Interviewer: How does an antibody grip a largely helical surface where aromatic rings and small side chains sit among charges of both signs? That is the problem posed by this carboxymuconolactone decarboxylase family protein from Neobacillus.

The target sequence is: MQQKTTKDWRDTIKEYDPEMDEKLFNYIGHILARESEIPRKYKELLLVATSSAMRNLSSLESHAQGALNHGATKKEIYEAISLASLSAGVPAFIEGLKVLEQLK

The starting antibody Fv is: VH: EVQLVESGGGLVRPGRSLRLSCTVSGFTFSSYPMSWVRQAPGKGLEWISFIGITKHGGTKEYAASVKGRFTISRDDSKNIAYLQMNSLKTEDTAVYYCTRSLPYYIWGRYIINMDVWGQGTTVTVSS VL: DIQMTQSPSSLSASVGDRVTITCRTSQDVGYFLAWYQQKPGKAPKLLIFDTSSLHTGVPSRFSGSGSGTVFTLTISSLQPEDFAAYYCQQNFSRPLTFGQGTRLEIK

A model of the two together, with the target as the first chain:
């Protein structure tokens, strides 16, 4: 059994519907990457908070890294994660802290 | 200090093999995807290979010009990335750069922005 | 593969000039475009990613804009240290591809 043959969900979309894969990536660029009223750092921190609330830890990690890439501090990421507790309870916050501890 | 140091370049005849190494320091290597980029003398940049982090499945990617001949790998315990280059051709002559990408993985895709580059190692393939 | 064409291939400009380099892509890459600077004998340096995001430590005279298939790198007030080659790179699809480069010479 090959250790690296497990497909991620993106590879599945590309296999079945390559046009959808391209549209999804353009969609991400349109919302996240383009210049807009909310500076990129804060878009990323908002997505950290919502990802934490949804307990989507892989998304949380991606957006925490995006925030760091745009000048956020780990303290700001901690605060974004802590906001999830107000909408989704303390367990969401606790789970999010695991991602923060592993960030570089 | 973040550093990438390539080694293993040299002069070889066509059809032979070389193994390039990229020794990293100053950062948590296992958290960063890596690429190899080459530049032929007097020419532009060509991305040739990528390896993701093990946490995300360690996906390997290759440019068509090297696919089937080159193999990228990483040893996180030793802080080394490798490029095994088989069946070398004269058109493989270039400076080979090891690169680190910003850790940016969104919706199952790495967005590869190479923020740190090594000094390069020269590979010359000639008769 | 996505072809990336830069214009001009080379240019000369004076210190203090505003310089614009254009990158055209053979298909829509959204906003996933980076710019690199390479000085002679040196490895490239990341300037800009995601079209307009300035990498840490890059002077603010550098800026990027565009979307889709046309992108620009602008240097608002050219300095002597900006003599270099400049490359665009798309991140939309694999393989990653670079433009052929633009050589900027200071008069």
């Amino acid at each position: 059994m090959q250790q690296k043959t497990t497909k991620d969900w993106r590879d599945t979309i590309k296999e079945y519907d390559p046009e959808m894969d391209e549209k999804l990536f353009n969609y991400i660029g349109h919302i996240l990457a383009r210049e807009s009223e909310i500076p990129r750092k804060y878009k990323e921190l908002l997505l950290v908070a919502t990802s934490s609330a949804m307990r989507n830890l892989s998304s949380l990690e991606s957006h925490a890294q995006g925030a760091l890439n745009h000048g956020a501090t780990k303290k700001e990421i901690y605060e974004a994660i802590s906001l999830a507790s107000l909408s989704a309870g303390v367990p969401a916050f606790i789970e999010g802290l695991k991602v923060l501890e592993q960030l570089k | 200090e973040v550093q990438l140091v390539e080694s293993g370049g040299g002069l070889v005849r066509p059809g032979r093999s070389l193994r390039l190494s990229c020794t990293v320091s100053g950062f948590t290597f296992s958290s960063y995807p890596m690429s190899w980029v080459r530049q032929a003398p007097g020419k532009g940049l060509e991305w040739i290979s990528f390896i993701g982090i093990t946490k995300h499945g360690g996906t390997k990617e290759y440019a068509a010009s090297v696919k089937g001949r080159f193999t990228i790998s990483r040893d996180d315990s030793k802080n080394i990335a490798y490029l095994q280059m088989n069946s070398l051709k004269t058109e493989d002559t270039a400076v080979y750069y090891c690169t680190r990408s910003l850790p940016y993985y969104i919706w199952g895709r790495y967005i590869i922005n190479m923020d740190v580059w090594g000094q390069g190692t020269t590979v010359t393939v000639s008769s | 593969d996505i072809q990336m064409t830069q214009s001009p291939s080379s240019l000369s400009a004076s210190v203090g000039d505003r310089v614009t380099i254009t990158c055209r892509t053979s298909q829509d890459v959204g906003y996933f475009l980076a710019w690199y600077q390479q000085k002679p004998g040196k490895a490239p340096k990341l300037l800009i990613f995601d079209t307009s995001s300035l990498h840490t430590g890059v002077p603010s005279r550098f800026s990027g804009s565009g979307s889709g298939t046309v992108f620009t790198l602008t240097i608002s007030s050219l300095q002597p240290e900006d003599f270099a080659a400049y490359y665009c790179q798309q991140n939309f699809s694999r393989p990653l591809t670079f433009g052929q480069g633009t050589r900027l010479e200071i008069k």

Designer: All structures here are computed, and each change's effect is inferred from a model rather than measured. H: and L: mark the antibody's heavy and light chains, each numbered sequentially. Unprefixed residues belong to the target.

Interviewer: In CDR-L1, L:Tyr31 lies against Gly29, His30, Ala33 and Arg34, and L:Phe32 against Phe25 and Gly29. True or false: with L:Tyr31Ser + L:Phe32Val, predicted binding falls below that of the starting design.

Designer: True, far below. The model cannot place this candidate reliably. Glycine and alanine leave room on a helix for broad rings, and smaller side chains probably fail to fill it.

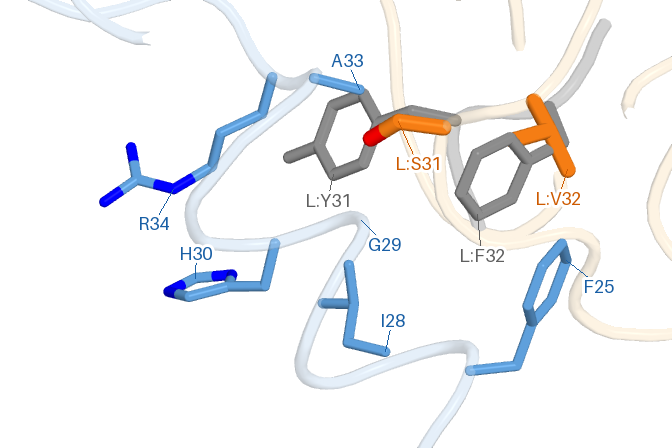
L:Tyr31Ser + L:Phe32Val near Phe25, Gly29, His30 and Ala33, with old side chains gray, new ones orange and target residues blue. Only one of the repeated predictions is pictured each time, with dashes for its possible hydrogen bonds; a bond that most other predictions lack is treated as absent in the text.

Interviewer: Would ordering L:Phe32Val alone, removing just the ring over Phe25 and Gly29, give me a better binder?

Designer: No, a worse one is predicted, again without a dependable placement. Valine is hydrophobic but probably too short. The drop is smaller than before, suggesting that L:Tyr31 also contributes.

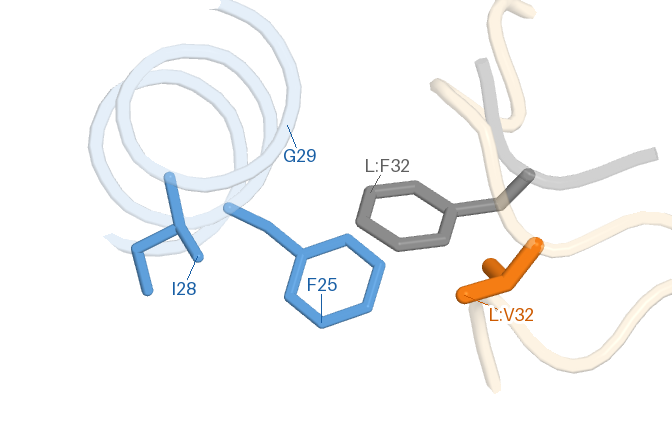
L:Phe32Val beside Phe25, Ile28 and Gly29.

Interviewer: H:Lys55 in CDR-H2 forms a salt bridge with Glu61, and H:Leu102 in CDR-H3 touches Asn69. Would H:Lys55Asn + H:Leu102Phe be expected to raise or lower binding?

Designer: Neither, most likely. The asparagine finds no lasting partner, the phenylalanine still meets Asn69, and H:Pro103 gains a backbone hydrogen bond there. The salt bridge may be dispensable, or its loss offset. The starting design remains the running best.

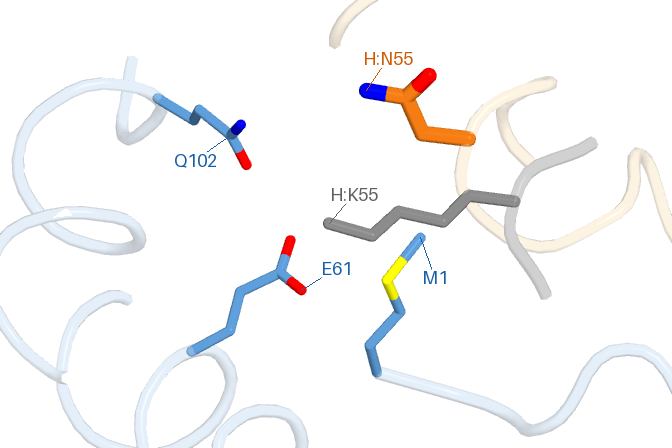
H:Lys55Asn near Glu61 and Gln102.

Interviewer: L:Ser53 in CDR-L2 hydrogen-bonds to His70. True or false: L:Ser53Thr weakens predicted binding.

Designer: True, and the binder's position becomes uncertain. Threonine keeps the hydroxyl and adds only a methyl, so the contacts offer no clear explanation.

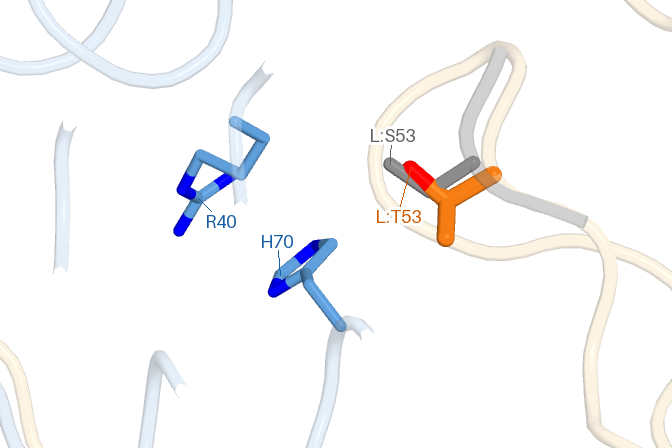
L:Ser53Thr near Arg40 and His70.

Interviewer: H:Tyr105 in CDR-H3 hydrogen-bonds to Asp8 and, through a backbone bond, to Ser62. L:Gly30 in CDR-L1 only grazes Asn26. Would ordering H:Tyr105Ile + L:Gly30Ser give me a better binder?

Designer: Yes, by prediction, and it becomes the running best. Isoleucine loses the Asp8 bond but keeps the Ser62 one, while serine settles against Asn26. That added contact may help, though neither change is isolated.

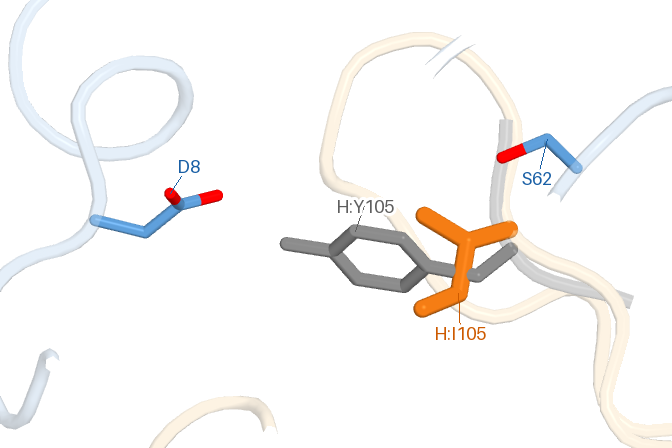
H:Tyr105Ile near Asp8 and Ser62.

Interviewer: H:Gly108 in CDR-H3 brushes Trp9 and Arg10, and the framework residue L:Phe49 rests against Asn69 and His70. Should H:Gly108Ser + L:Phe49Pro raise or lower binding relative to the running best?

Designer: Lower it, most likely. Serine gains a hydrogen bond to Trp9, but proline loses the ring's contacts, and the bond from L:Ser53 to His70 disappears. Proline may distort the framework strand, or the CDR-H3 loop may need glycine's flexibility.

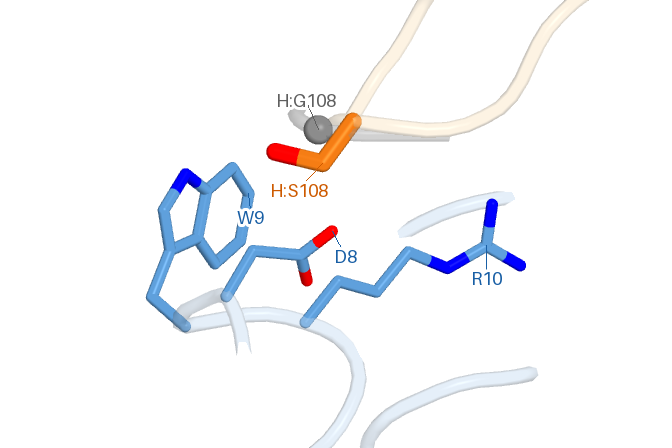
H:Gly108Ser beside Asp8, Trp9 and Arg10.

Interviewer: H:Ile105 has its backbone bond to Ser62, while H:Asp115, also in CDR-H3, has no persistent target contact. True or false: H:Ile105Tyr + H:Asp115Glu is predicted to bind less well than the running best.

Designer: False, predicted binding improves, and both changes carry forward. The restored tyrosine keeps the Ser62 bond, and the glutamate stays off the target. Nearby, H:Pro103 bonds to Asn69, H:Ile106 meets His63 and H:Trp107 meets Tyr27, although H:Tyr104 and H:Lys55 lose contacts. The loop may sit better, but neither change can take the credit alone.

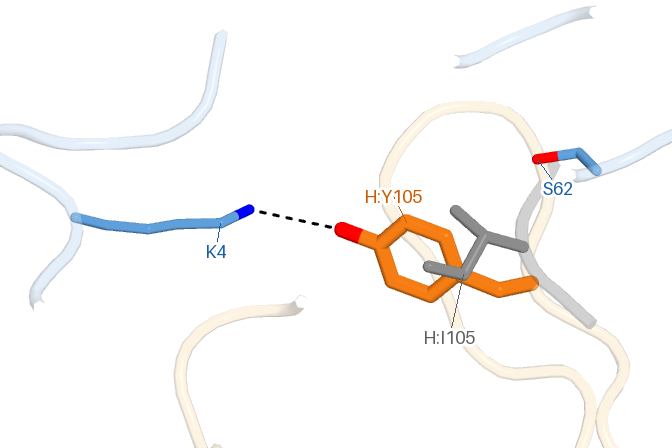
H:Ile105Tyr near Lys4 and Ser62.

Interviewer: L:Asn91 in CDR-L3 makes only glancing contact with Phe25. Would ordering L:Asn91Gly get me a better binder?

Designer: No, the prediction is worse. Glycine also just skims Phe25, but L:Phe32 loses Ile28, L:Asp50 loses Ala33, and H:Pro103 loses its Asn69 bond. The asparagine probably supports the surrounding loops.

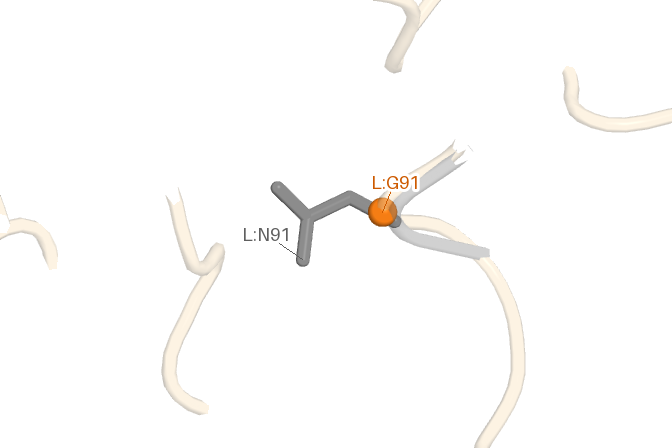
L:Asn91Gly, with no target residue close enough to be drawn.

Interviewer: In CDR-L1, L:Asp28 is just within reach of Asn26, and L:Ser30 sits against it. Would you expect L:Asp28Leu + L:Ser30Tyr to raise or lower binding?

Designer: Lower it sharply, in the model, which finds no convincing complex. Tyrosine may be too bulky where glycine and serine fit, or leucine may suit these polar surroundings poorly.

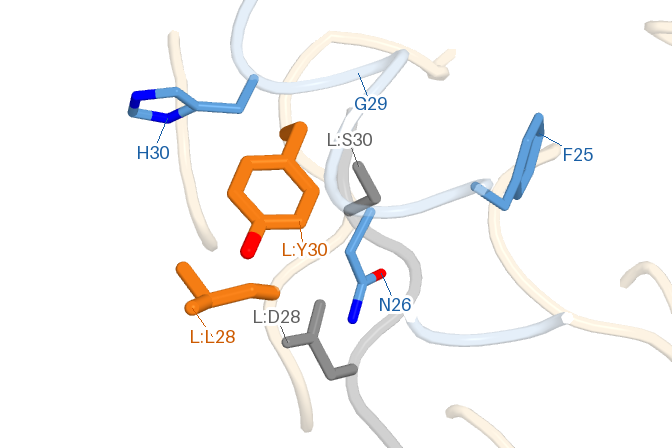
L:Asp28Leu + L:Ser30Tyr near Phe25, Asn26, Gly29 and His30.

Interviewer: L:Asp50 in CDR-L2 touches Ala33 and forms a salt bridge with Arg40. L:Phe92 in CDR-L3 covers Glu22 and Phe25. True or false: L:Asp50Glu + L:Phe92Tyr reduces predicted binding.

Designer: True, by a large margin. Glutamate keeps the salt bridge but leaves Ala33, while tyrosine keeps the ring's contacts and bonds to the Glu22 backbone. However, L:Ser30 loses Asn26 and L:Phe32 loses Ile28. Either longer side chain might disturb the light chain's fit.

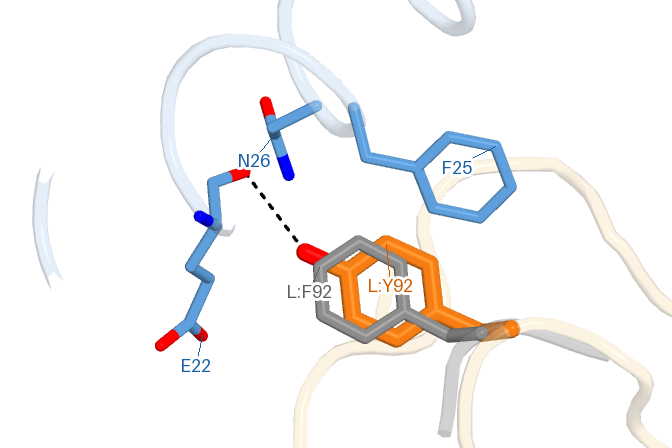
L:Phe92Tyr beside Glu22, Phe25 and Asn26.

Interviewer: In the running best, L:Phe32 spans Phe25, Ile28, Gly29 and Ala33. Would ordering L:Phe32Tyr give me something better?

Designer: No, an equivalent binder is predicted, so phenylalanine stays. Tyrosine still covers Phe25 and Gly29 and hydrogen-bonds to their backbone, but loses Ile28 and Ala33. The ring seems to be what counts, with no net gain from the hydroxyl.

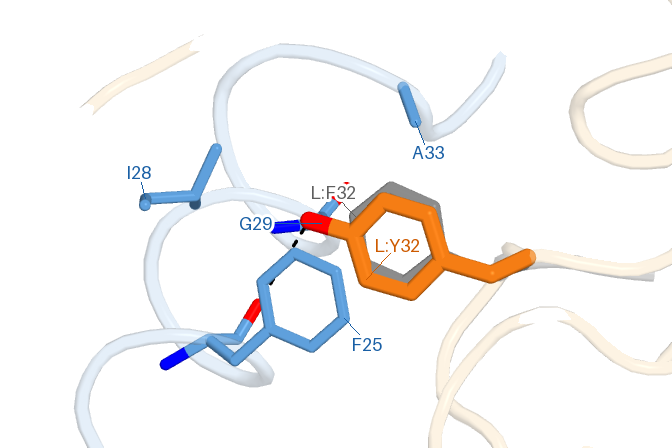
L:Phe32Tyr beside Phe25, Ile28, Gly29 and Ala33.

Interviewer: H:Ile111 in CDR-H3 leans on Phe25, as does L:Phe92, which also reaches Glu22. Is H:Ile111Leu + L:Phe92Leu expected to raise or lower binding?

Designer: Lower it greatly, the model suggests. H:Leu111 comes away from the target, and L:Leu92 retains only Phe25. Contacts with Asn69 and Ala33 also go. Enclosing Phe25 probably takes particular shapes as well as hydrophobicity, though the loss cannot be assigned to one change.

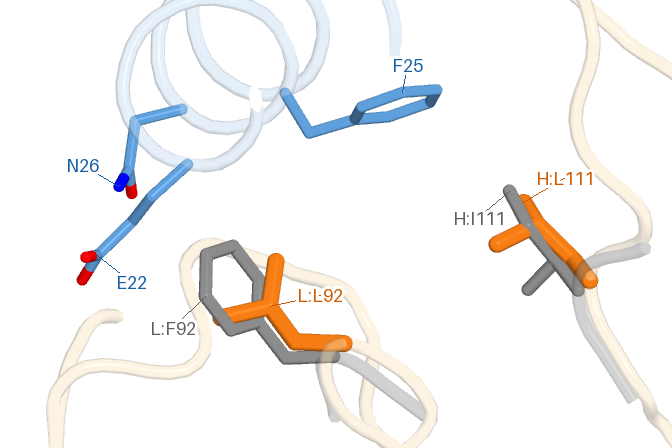
H:Ile111Leu + L:Phe92Leu near Glu22, Phe25 and Asn26.

Interviewer: Take L:Phe32Val on the current running best, where the ring reaches from Phe25 to Ala33. True or false: predicted binding drops.

Designer: True, steeply. Valine touches only Phe25, the binder shifts, and L:Tyr31 loses Arg34. New heavy-chain hydrogen bonds to Glu61 and Gln102 apparently do not compensate. With tyrosine tolerated and valine costly on both backgrounds, this position seems to need a ring.

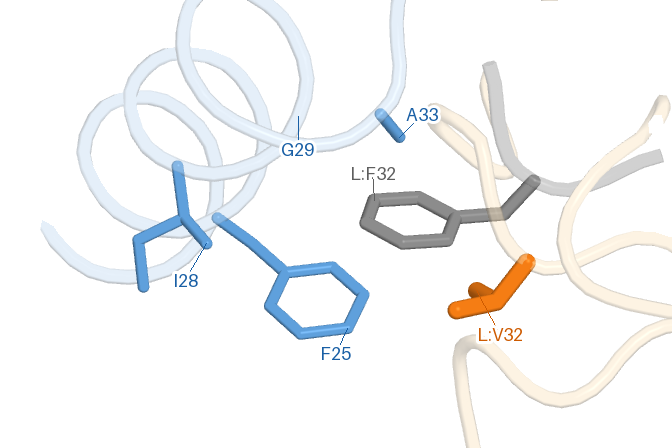
L:Phe32Val beside Phe25, Ile28, Gly29 and Ala33.

Interviewer: H:Arg109 in CDR-H3 forms a salt bridge with Asp21 and touches Arg10 and Phe25, with its charge close to those of Arg10 and Lys14. Would ordering H:Arg109Tyr give me a better binder?

Designer: Yes, a far better one is predicted, and it becomes the running best. Tyrosine lies against Asp8, Trp9, Arg10 and Phe25 and hydrogen-bonds to Arg10. The binder shifts, with H:His56 and H:Tyr105 gaining bonds to Glu61. Removing the repulsion and adding a ring probably outweighs the lost salt bridge.

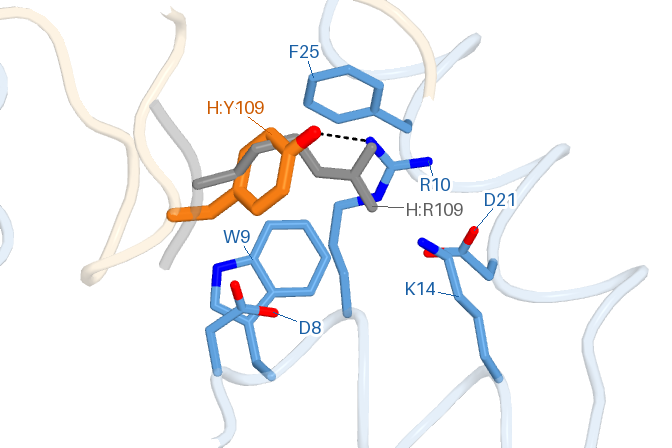
H:Arg109Tyr among Asp8, Trp9, Arg10, Lys14, Asp21 and Phe25.

Interviewer: H:Ile106 in CDR-H3 now touches Ile28 and has a backbone bond to Trp9. L:Phe92 has one to Arg10 and contacts Glu22, Phe25 and Asn26. Should H:Ile106Val + L:Phe92Ile raise or lower binding?

Designer: Lower it, most likely. Valine touches Phe25 and Ile28 but loses the Trp9 bond. Isoleucine keeps the Arg10 bond and Phe25 but gives up Glu22 and Asn26. H:Tyr105 also lets go of Glu61 and Ser62. The smaller side chains may seat the loops less well.

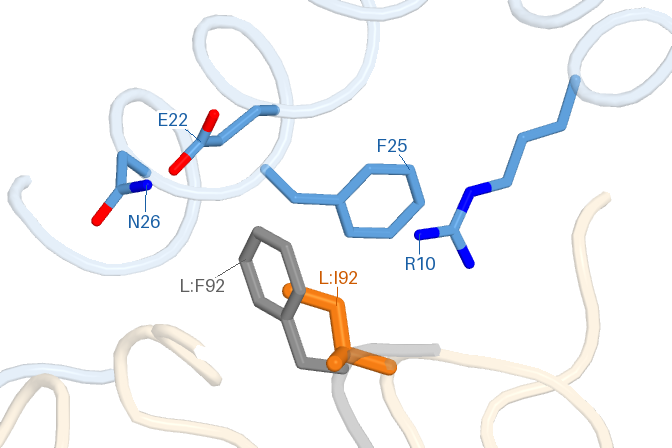
L:Phe92Ile near Arg10, Glu22, Phe25 and Asn26.

Interviewer: L:Ser53 now both touches and hydrogen-bonds to His70. True or false: on this running best, L:Ser53Thr is predicted to bind less well.

Designer: False, it should bind about as well, so serine stays. Threonine keeps the contact without the hydrogen bond. Since the same change hurt earlier, its cost seems to depend on the rest of the interface.

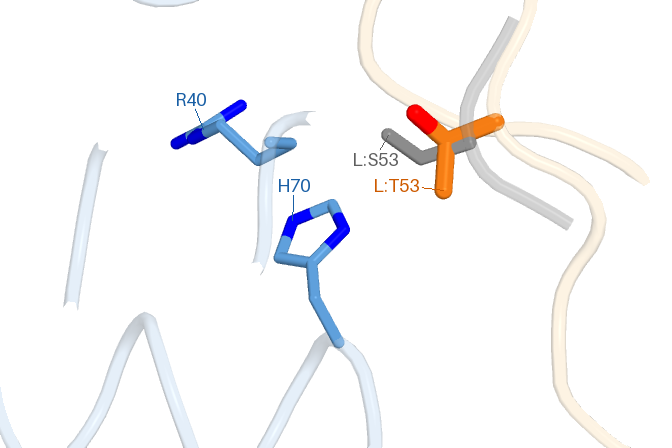
L:Ser53Thr beside Arg40 and His70.

Interviewer: Which design is best overall?

Designer: The one carrying L:Gly30Ser + H:Asp115Glu + H:Arg109Tyr, with H:Tyr105 restored. It is predicted to bind far better than the start, with a confidently modelled interface.

Its sequence is: VH: EVQLVESGGGLVRPGRSLRLSCTVSGFTFSSYPMSWVRQAPGKGLEWISFIGITKHGGTKEYAASVKGRFTISRDDSKNIAYLQMNSLKTEDTAVYYCTRSLPYYIWGYYIINMEVWGQGTTVTVSS VL: DIQMTQSPSSLSASVGDRVTITCRTSQDVSYFLAWYQQKPGKAPKLLIFDTSSLHTGVPSRFSGSGSGTVFTLTISSLQPEDFAAYYCQQNFSRPLTFGQGTRLEIK

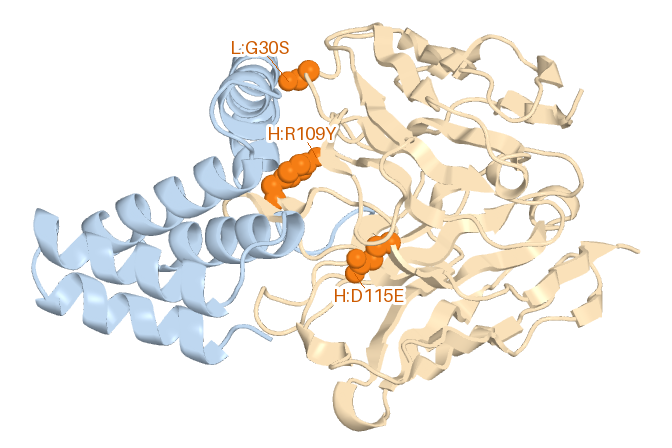
The whole final complex, with the target pale blue, the binder pale orange and side chains that differ from the start as orange spheres.

Interviewer: What does this target want from a binder?

Designer: The predictions favor rings along the helix from Phe25 to Ala33, with phenylalanine or tyrosine at L:32 and, less certainly, tyrosine at L:31. Beside Trp9 and Arg10, they clearly favor neutral tyrosine over arginine at H:109.

Evidence from paired changes supports keeping L:Phe92, H:Ile106 and H:Ile111 around Phe25 and Ile28, a small polar L:Ser30 at Asn26, the short acid L:Asp50 at Arg40, and L:Phe49 at His70. L:Asn91 seems worth keeping for structural support.

They argue against shrinking the rings, putting positive charge near Arg10 and Lys14, and assuming that an extra hydrogen bond makes up for lost fit.